Q: A phenylalanine sits among aliphatic and charged side chains on a mostly helical surface of the target, a DUF86 domain-containing protein. What does a 63-residue minibinder need to fit there?

Target sequence: MRKEEIKNKITVTADSIEIVKENFPDSFKNFSDSGLIKDGIYKKIEFAIESIIDIFNIINSDLRLGVPEVEEDVLNNLRKNKIFNSNILGLVEEMKGFRNILVHRYGEINDKQAFETIKAGLKDFELIIEEIEDFLKKN

Starting binder: MISIEEFKKIFKKISVSPFIAEFLLLFVDNDENLKKFKKEAVKMFKEKAKKDPKLKKYVKLME

The predicted pose of the binder on its target:
């Protein structure tokens, strides 16, 4: 298993989230008015979610859980094989939904709701990183 | 046949993150977006639902 590549992606994820925390405005008004800072926060969140998905792709491939035909197959393979608990995988699936909106803008982004979601969800990245780190210690 | 309001109620009930659920459900504001999002919502929960009869019922209601 490519443990060093996974550890590097964990570091990149953690660093991205720390930058978001350090620059996260205290209020929605400051967030809404921030221009490039807002765009940078969105981009760092997108990148952090992509890095987590990449980690799970590596784990699926290196454990030979099955060649995915669609992106959903990776998380489903991990769930079927009990590599991670269902709550962590469910959270990652919901983060994928959030990232898809940030990237594709399925309608206009509601900046107020995005601000509240990011503010509340930064801790979830830490939980996911801890679960990946625990997995690496055991494997 | 499921209304937008009933879909939102079910999705919030089964979601892991209420913050992400509220954000995602902003896109479910008309029947066309409901159709698109139902497919994604079913994908999110289908595998977990195989082991959980309550969740399986909710996933079927969203289909």
């Amino acid at each position: 298993m490519r443990k060093e590549e996974i550890k590097n992606k964990i570091t990149v994820t953690a660093d991205s989230i720390e930058i978001v925390k350090e620059n996260f405005p205290d209020s929605f008004k400051n967030f809404s008015d921030s221009g490039l800072i807002k765009d940078g926060i969105y981009k760092k969140i997108e990148f952090a979610i992509e890095s987590i998905i990449d980690i799970f792709n590596i784990i699926n491939s290196d454990l030979r859980l099955g060649v995915p035909e669609v992106e959903e197959d990776v998380l489903n393979n991990l769930r079927k094989n009990k590599i991670f608990n269902s709550n962590i995988l469910g959270l990652v699936e919901e983060m994928k939904g959030f990232r898809n909106i940030l990237v594709h803008r399925y309608g206009e982004i509601n900046d107020k709701q995005a601000f509240e979601t990011i503010k509340a969800g930064l801790k979830d990245f830490e939980l996911i990183i801890e679960e990946i780190e625990d997995f690496l210690k055991k494997n | 046949m499921i209304s937008i309001e009933e879909f939102k109620k079910i999705f919030k009930k089964i979601s892991v993150s209420p913050f992400i659920a509220e954000f995602l459900l902003l896109f479910v504001d008309n029947d066309e977006n409901l159709k698109k999002f139902k497919k994604e919502a079913v994908k999110m929960f289908k595998e977990k639902a195989k082991k959980d009869p309550k969740l399986k019922k909710y996933v079927k209601l969203m289909e």

A: None of these binders has been made or assayed, so every structure and binding effect is a prediction. Each design is built from, and compared with, the incumbent, the best design so far. The first incumbent is the starting binder, which has no reliable placement on the target.

Q: What do S15->N, in a binder loop, and K43->R, in helix 3, do together?

A: Neither original residue has contacts that can be trusted. Predicted binding is reduced, and both mutations are dropped. The variant cannot be placed either, so the cause is unclear.

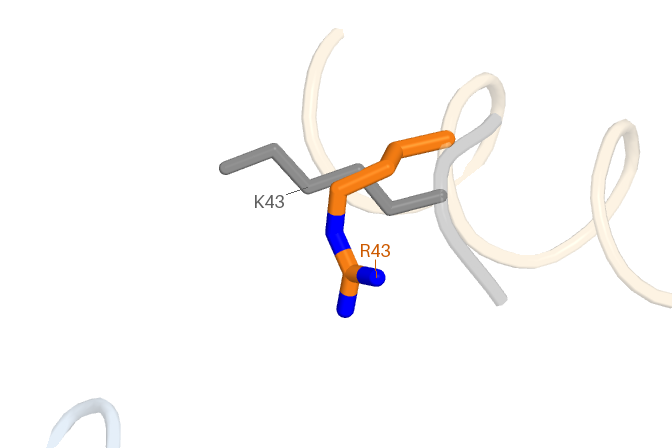
K43->R is superposed with the old side chain gray and the new one orange, while target residues, blue in other close-ups, are too distant to appear. Here and below, any dashes link polar atoms that lie close in one sampled model; the description keeps to bonds found in a majority of the models.

Q: What about F27->V, in the binder's helix 2?

A: The partners of F27 are uncertain, and the mutation is predicted to be damaging, so F27 stays. No dependable pose explains this, though valine is smaller and its beta-branching suits helices poorly.

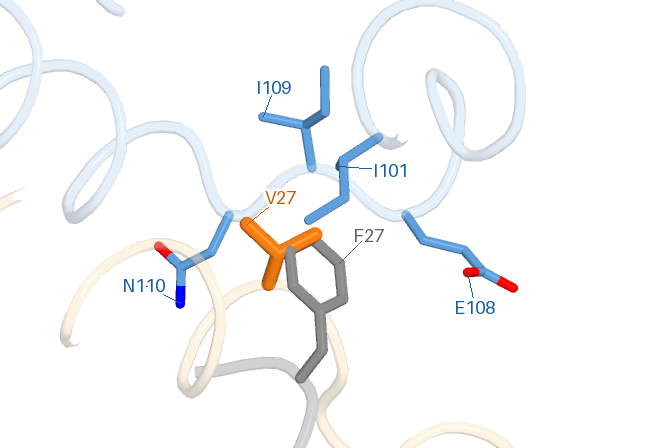
F27->V is superposed beside target I101, E108, I109 and N110.

Q: And F27->I, with E47->N in helix 3?

A: Again there are no firm starting contacts. The pair reduces predicted binding and is set aside, with the pose still unresolved. Isoleucine is beta-branched like valine, but either mutation could be responsible.

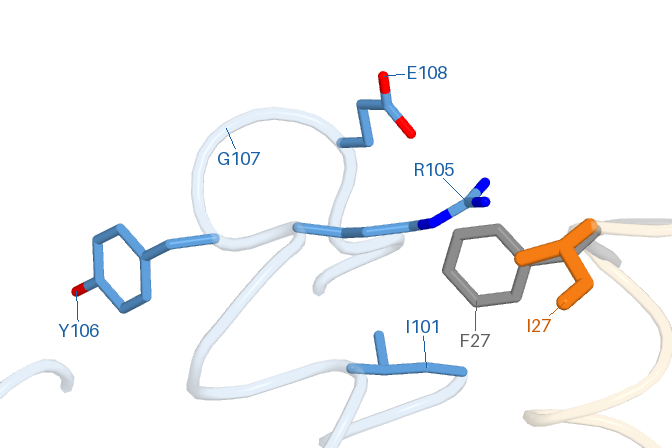
F27->I is shown with target I101, R105, Y106 and E108.

Q: How does F23->P, in helix 2, fare with E47->K?

A: What F23 and E47 touch in this incumbent is unknown. Predicted binding is reduced, leaving the starting binder in place. There is still no credible pose. Proline may disrupt the helix, but its effect cannot be separated from the charge reversal.

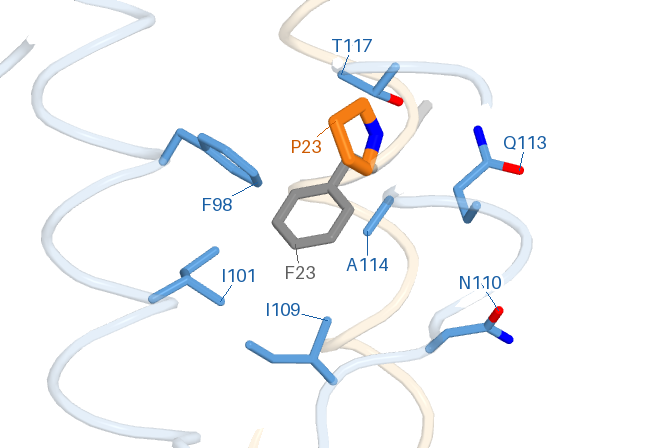
F23->P is shown with target F98, I101, I109, Q113 and A114.

Q: What happens with K51->E, in helix 3?

A: K51 has no assignable partners. Predicted binding is improved, and this design becomes the incumbent. The binder now takes a well-defined pose, with E51 forming a salt bridge to target K82. A lysine there was plausibly repelled by target K82 and nearby R79.

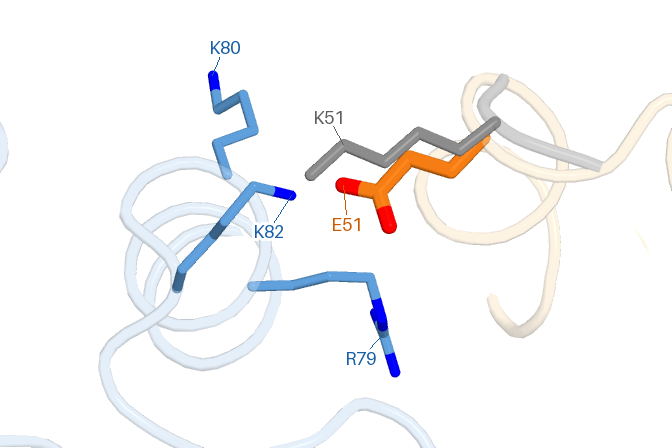
K51->E is shown with target R79, K80 and K82.

Q: And F19->S, in helix 2?

A: F19 lies against target E116, T117 and A120, and its backbone hydrogen-bonds to T117. The mutation is predicted to be advantageous and is carried forward with E51. Serine keeps the hydrogen bond and packing with T117 while giving up the other contacts. Perhaps a bulky ring fits this partly polar patch less comfortably than a small polar side chain.

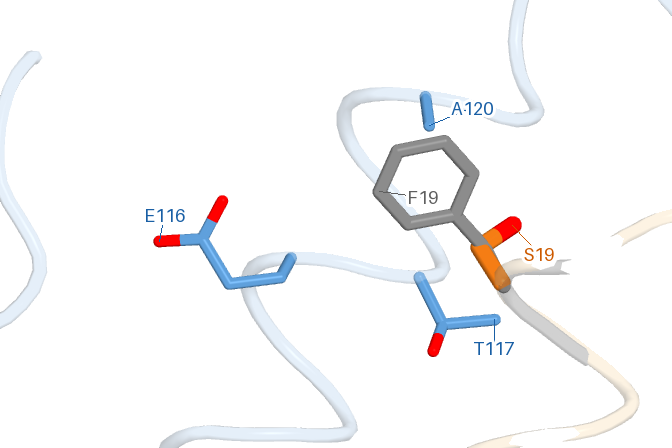
F19->S is shown with target E116, T117 and A120.

Q: What does I20->K do, one residue along?

A: I20 rests on target E94 and M95. Predicted binding is greatly reduced, so isoleucine stays. The variant has no reliable pose, probably because lysine brings a charge into a sheltered, largely nonpolar spot, at a cost that the nearby glutamate cannot repay.

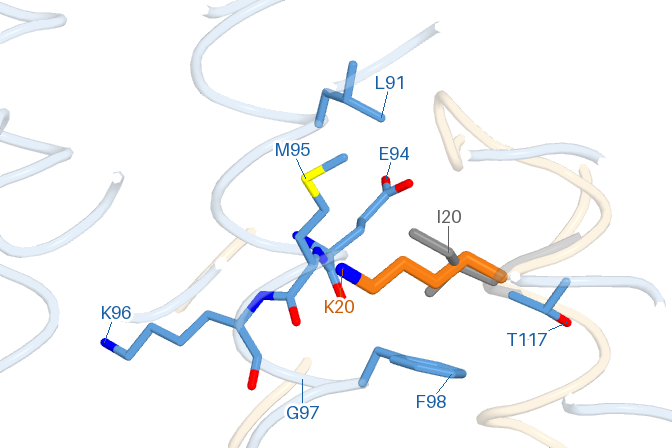
I20->K is superposed among target L91, E94, M95, F98 and T117.

Q: What about V16->Q with S17->H, in the loop before helix 2?

A: V16 nestles against target G90, L91 and E94, and both binder residues hydrogen-bond to E94 through their backbones. The pair is predicted to be severely damaging and is discarded. The binder can no longer be placed with confidence. Larger side chains may keep the loop from approaching closely, though neither mutation can be singled out.

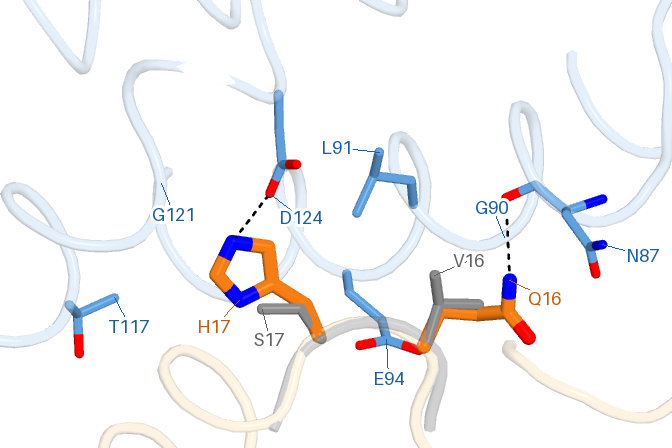
V16->Q and S17->H are shown with target N87, G90, L91, E94 and D124.

Q: How does F23->M compare with the incumbent?

A: In this pose, F23 sits among target F98, I101, I109, Q113, A114 and T117. Methionine sharply reduces predicted binding, and F23 is retained. No trustworthy pose remains. Hydrophobicity alone seems insufficient: a broad, rigid ring probably fills this pocket in a way that a slender, flexible chain cannot.

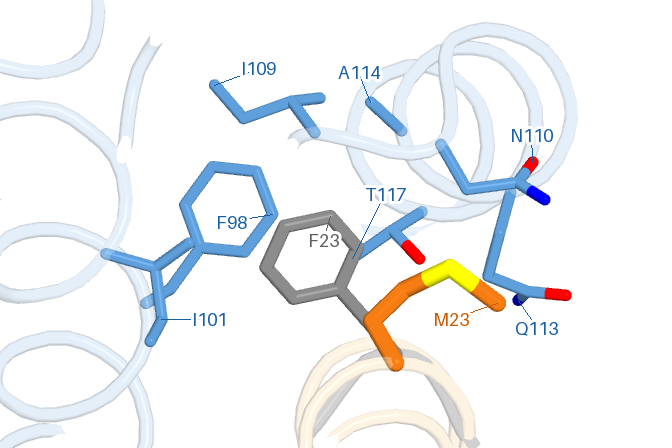
F23->M is superposed among target F98, I101, I109, Q113, A114 and T117.

Q: What comes of F27->E together with K48->R, in helix 3?

A: F27 leans on target I101, R105 and E108, and K48 on target R79. Predicted binding is greatly improved, and both mutations enter the incumbent.

E27 still touches target I101 and forms a salt bridge with R105. R48 packs against target G90, hydrogen-bonds to its backbone and makes salt bridges with E93 and E94, despite lying near the positive R79. Binder E51 also gains packing on target R79 and recovers its bridge to K82. Better charge pairing on both binder helices is the likely reason, with arginine's broad guanidinium group reaching several partners at once, but the credit cannot be divided between the mutations.

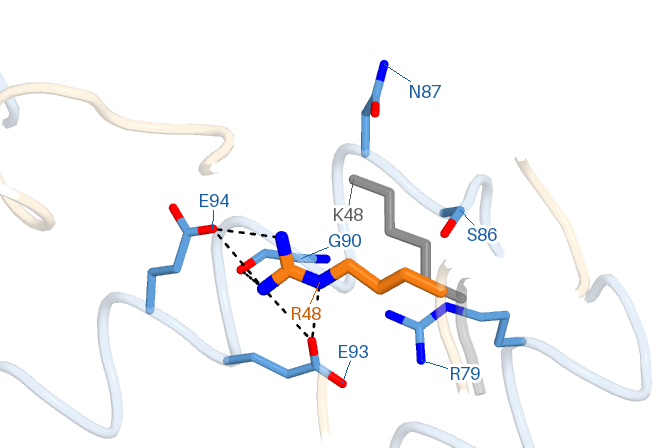
K48->R is shown with target R79, S86, G90, E93 and E94.

Q: And M44->K, a turn earlier in helix 3?

A: M44 lies against target E93. The mutation is predicted to be strongly damaging, so methionine remains. K44 finds no stable partner, and binder R48 loses its hydrogen bond to target G90 and its bridge to E93. Binder E40 no longer sits near the like-charged target E72, but that evidently does not compensate. Methionine may help seat the helix so that R48 can reach its partners.

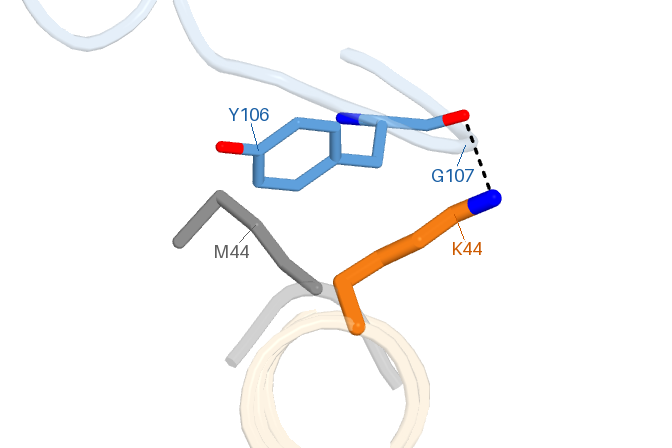
M44->K is superposed near target Y106 and G107.

Q: What does S19->T change?

A: S19 touches target T117 and hydrogen-bonds to it through the backbone. Predicted binding is essentially unchanged, and the incumbent keeps serine. Threonine trades those contacts for packing on target A120, suggesting that a small polar residue has more than one way to fit here.

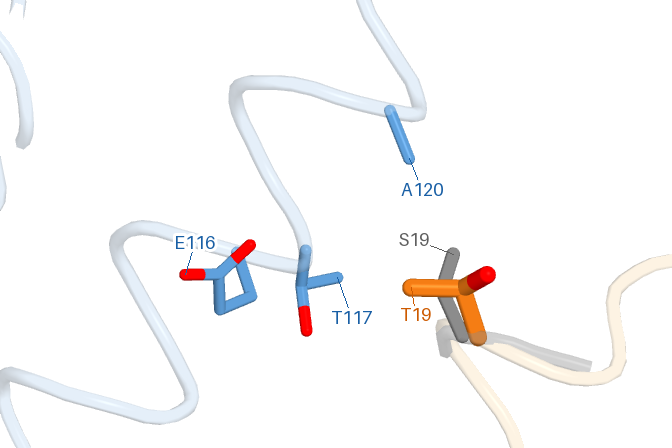
S19->T is shown with target E116, T117 and A120.

Q: What about E51->D?

A: E51 packs against target R79 and pairs with K82. The shorter acid is predicted to be tolerated, with no clear gain, so E51 stays. Aspartate preserves both interactions, which implies some latitude in side-chain length.

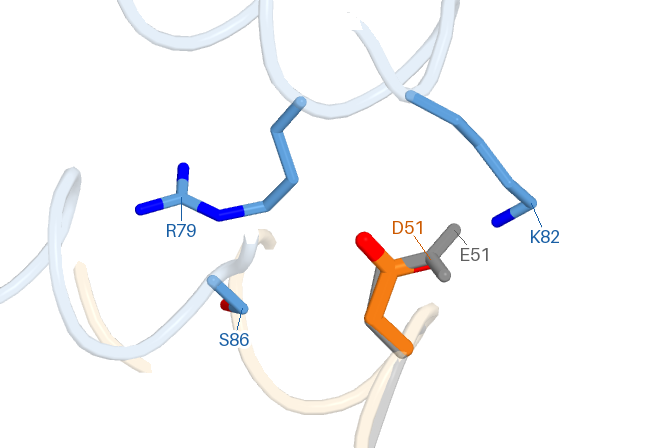
E51->D is shown with target R79, K82 and S86.

Q: How does I20->A fare?

A: In this incumbent, I20 contacts target E94, M95 and T117. Predicted binding is reduced, and alanine is not kept. It only grazes E94 and T117, and binder V16 also loses its packing on E94. Taken with the lysine variant, this suggests that the position needs nonpolar bulk, and that underfilling it costs less than charging it.

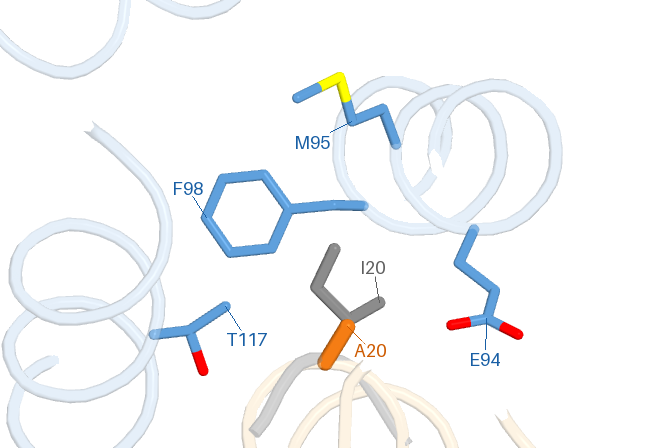
I20->A is shown with target E94, M95, F98 and T117.

Q: And E51->Y?

A: The glutamate rests on target R79 and bridges to K82. With tyrosine, predicted binding is about unchanged, so the incumbent stands. Y51 lies against target R79 and K80 without a salt bridge. The bridge therefore looks replaceable, and the earlier benefit of K51->E may owe much to removing a positive charge from beside this basic patch.

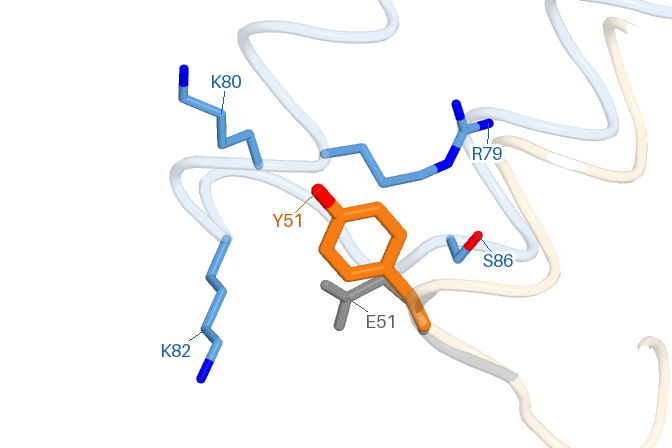
E51->Y is shown with target R79, K80, K82 and S86.

Q: What happens with R48->D?

A: R48 engages target G90, E93 and E94 while sitting close to R79. Reversing its charge is predicted to be highly damaging, and arginine is kept.

D48 turns to target R79 for packing and a salt bridge, and hydrogen-bonds to S86. Binder M44 gains contact with target E94, and binder E47 with target R79 and K80, while binder E51 loses its packing on R79. These new contacts apparently cannot replace arginine's links to the target's glutamates and the G90 backbone.

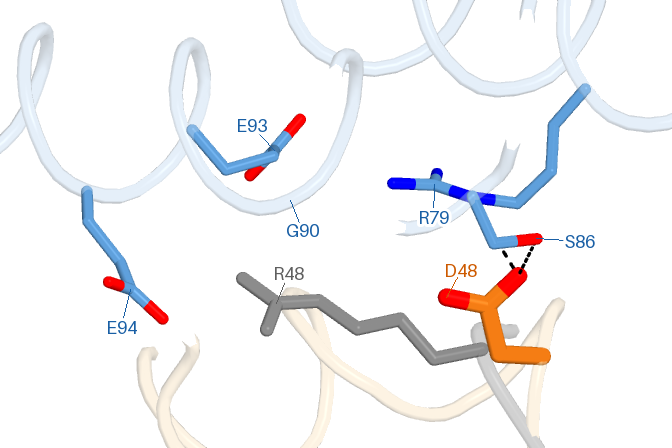
R48->D is shown with target R79, S86, G90, E93 and E94.

Q: What about S17->N with M44->Q?

A: The S17 backbone hydrogen-bonds to target E94, and M44 rests on target E93. Predicted binding is reduced, so neither mutation is adopted. N17 keeps the backbone bond and adds a hydrogen bond to target D124, whereas Q44 only brushes E93. Lost packing at binder position 44 would agree with the M44->K result, though this design does not isolate it.

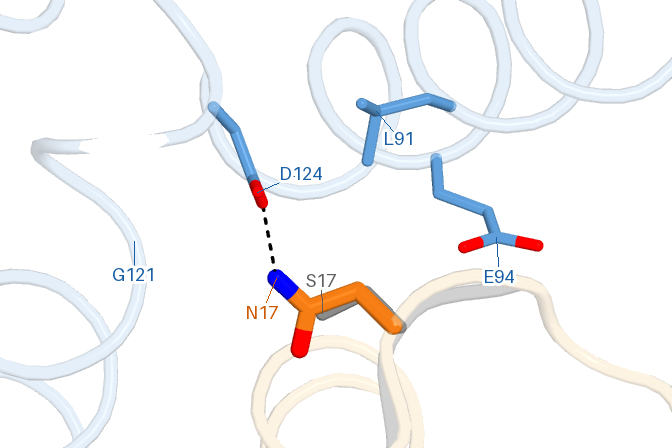
S17->N is shown with target L91, E94, G121 and D124.

Q: Which design ranks best overall?

A: It is the one carrying F19->S, F27->E, K48->R and K51->E. Its predicted binding is greatly improved over the starting binder, and its interface is modelled with confidence.

Its sequence: MISIEEFKKIFKKISVSPSIAEFLLLEVDNDENLKKFKKEAVKMFKERAKEDPKLKKYVKLME

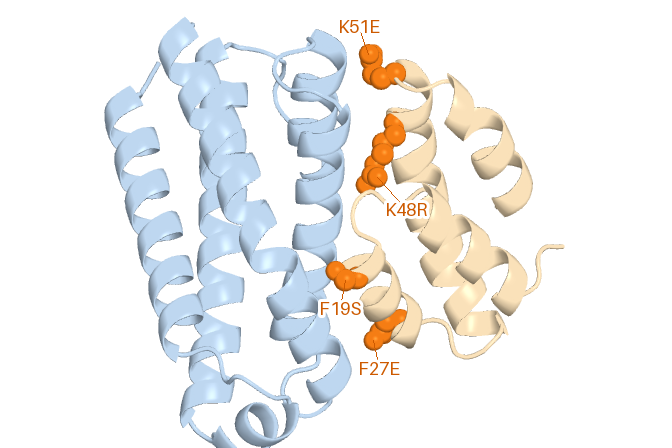
The whole complex shows the target in pale blue and the binder in pale orange, with orange spheres for side chains that differ from the start.

Q: What does this target want from a binder?

A: The predictions favor a hydrophobic core on binder helix 2: an aromatic F23 in the pocket around target F98, and a bulky aliphatic I20 against target M95. Binder L24 and L26 add packing, though no design varies them. In the preceding loop, compact V16 and S17 are favored, with their backbones bonded to target E94, and binder position 19 suits a small polar residue such as serine or threonine.

Around that core, the predictions favor complementary charges. Binder R48 faces target E93 and E94, with M44 packed alongside, and binder E27 faces target R105, although its benefit appears only together with R48. Binder position 51 accepts glutamate, aspartate or tyrosine.

The choices to avoid, by these predictions, are lysine at binder positions 20, 44 and 51, alanine at 20, valine at 27, aspartate at 48, enlarging both loop residues together, and giving up the ring at 23.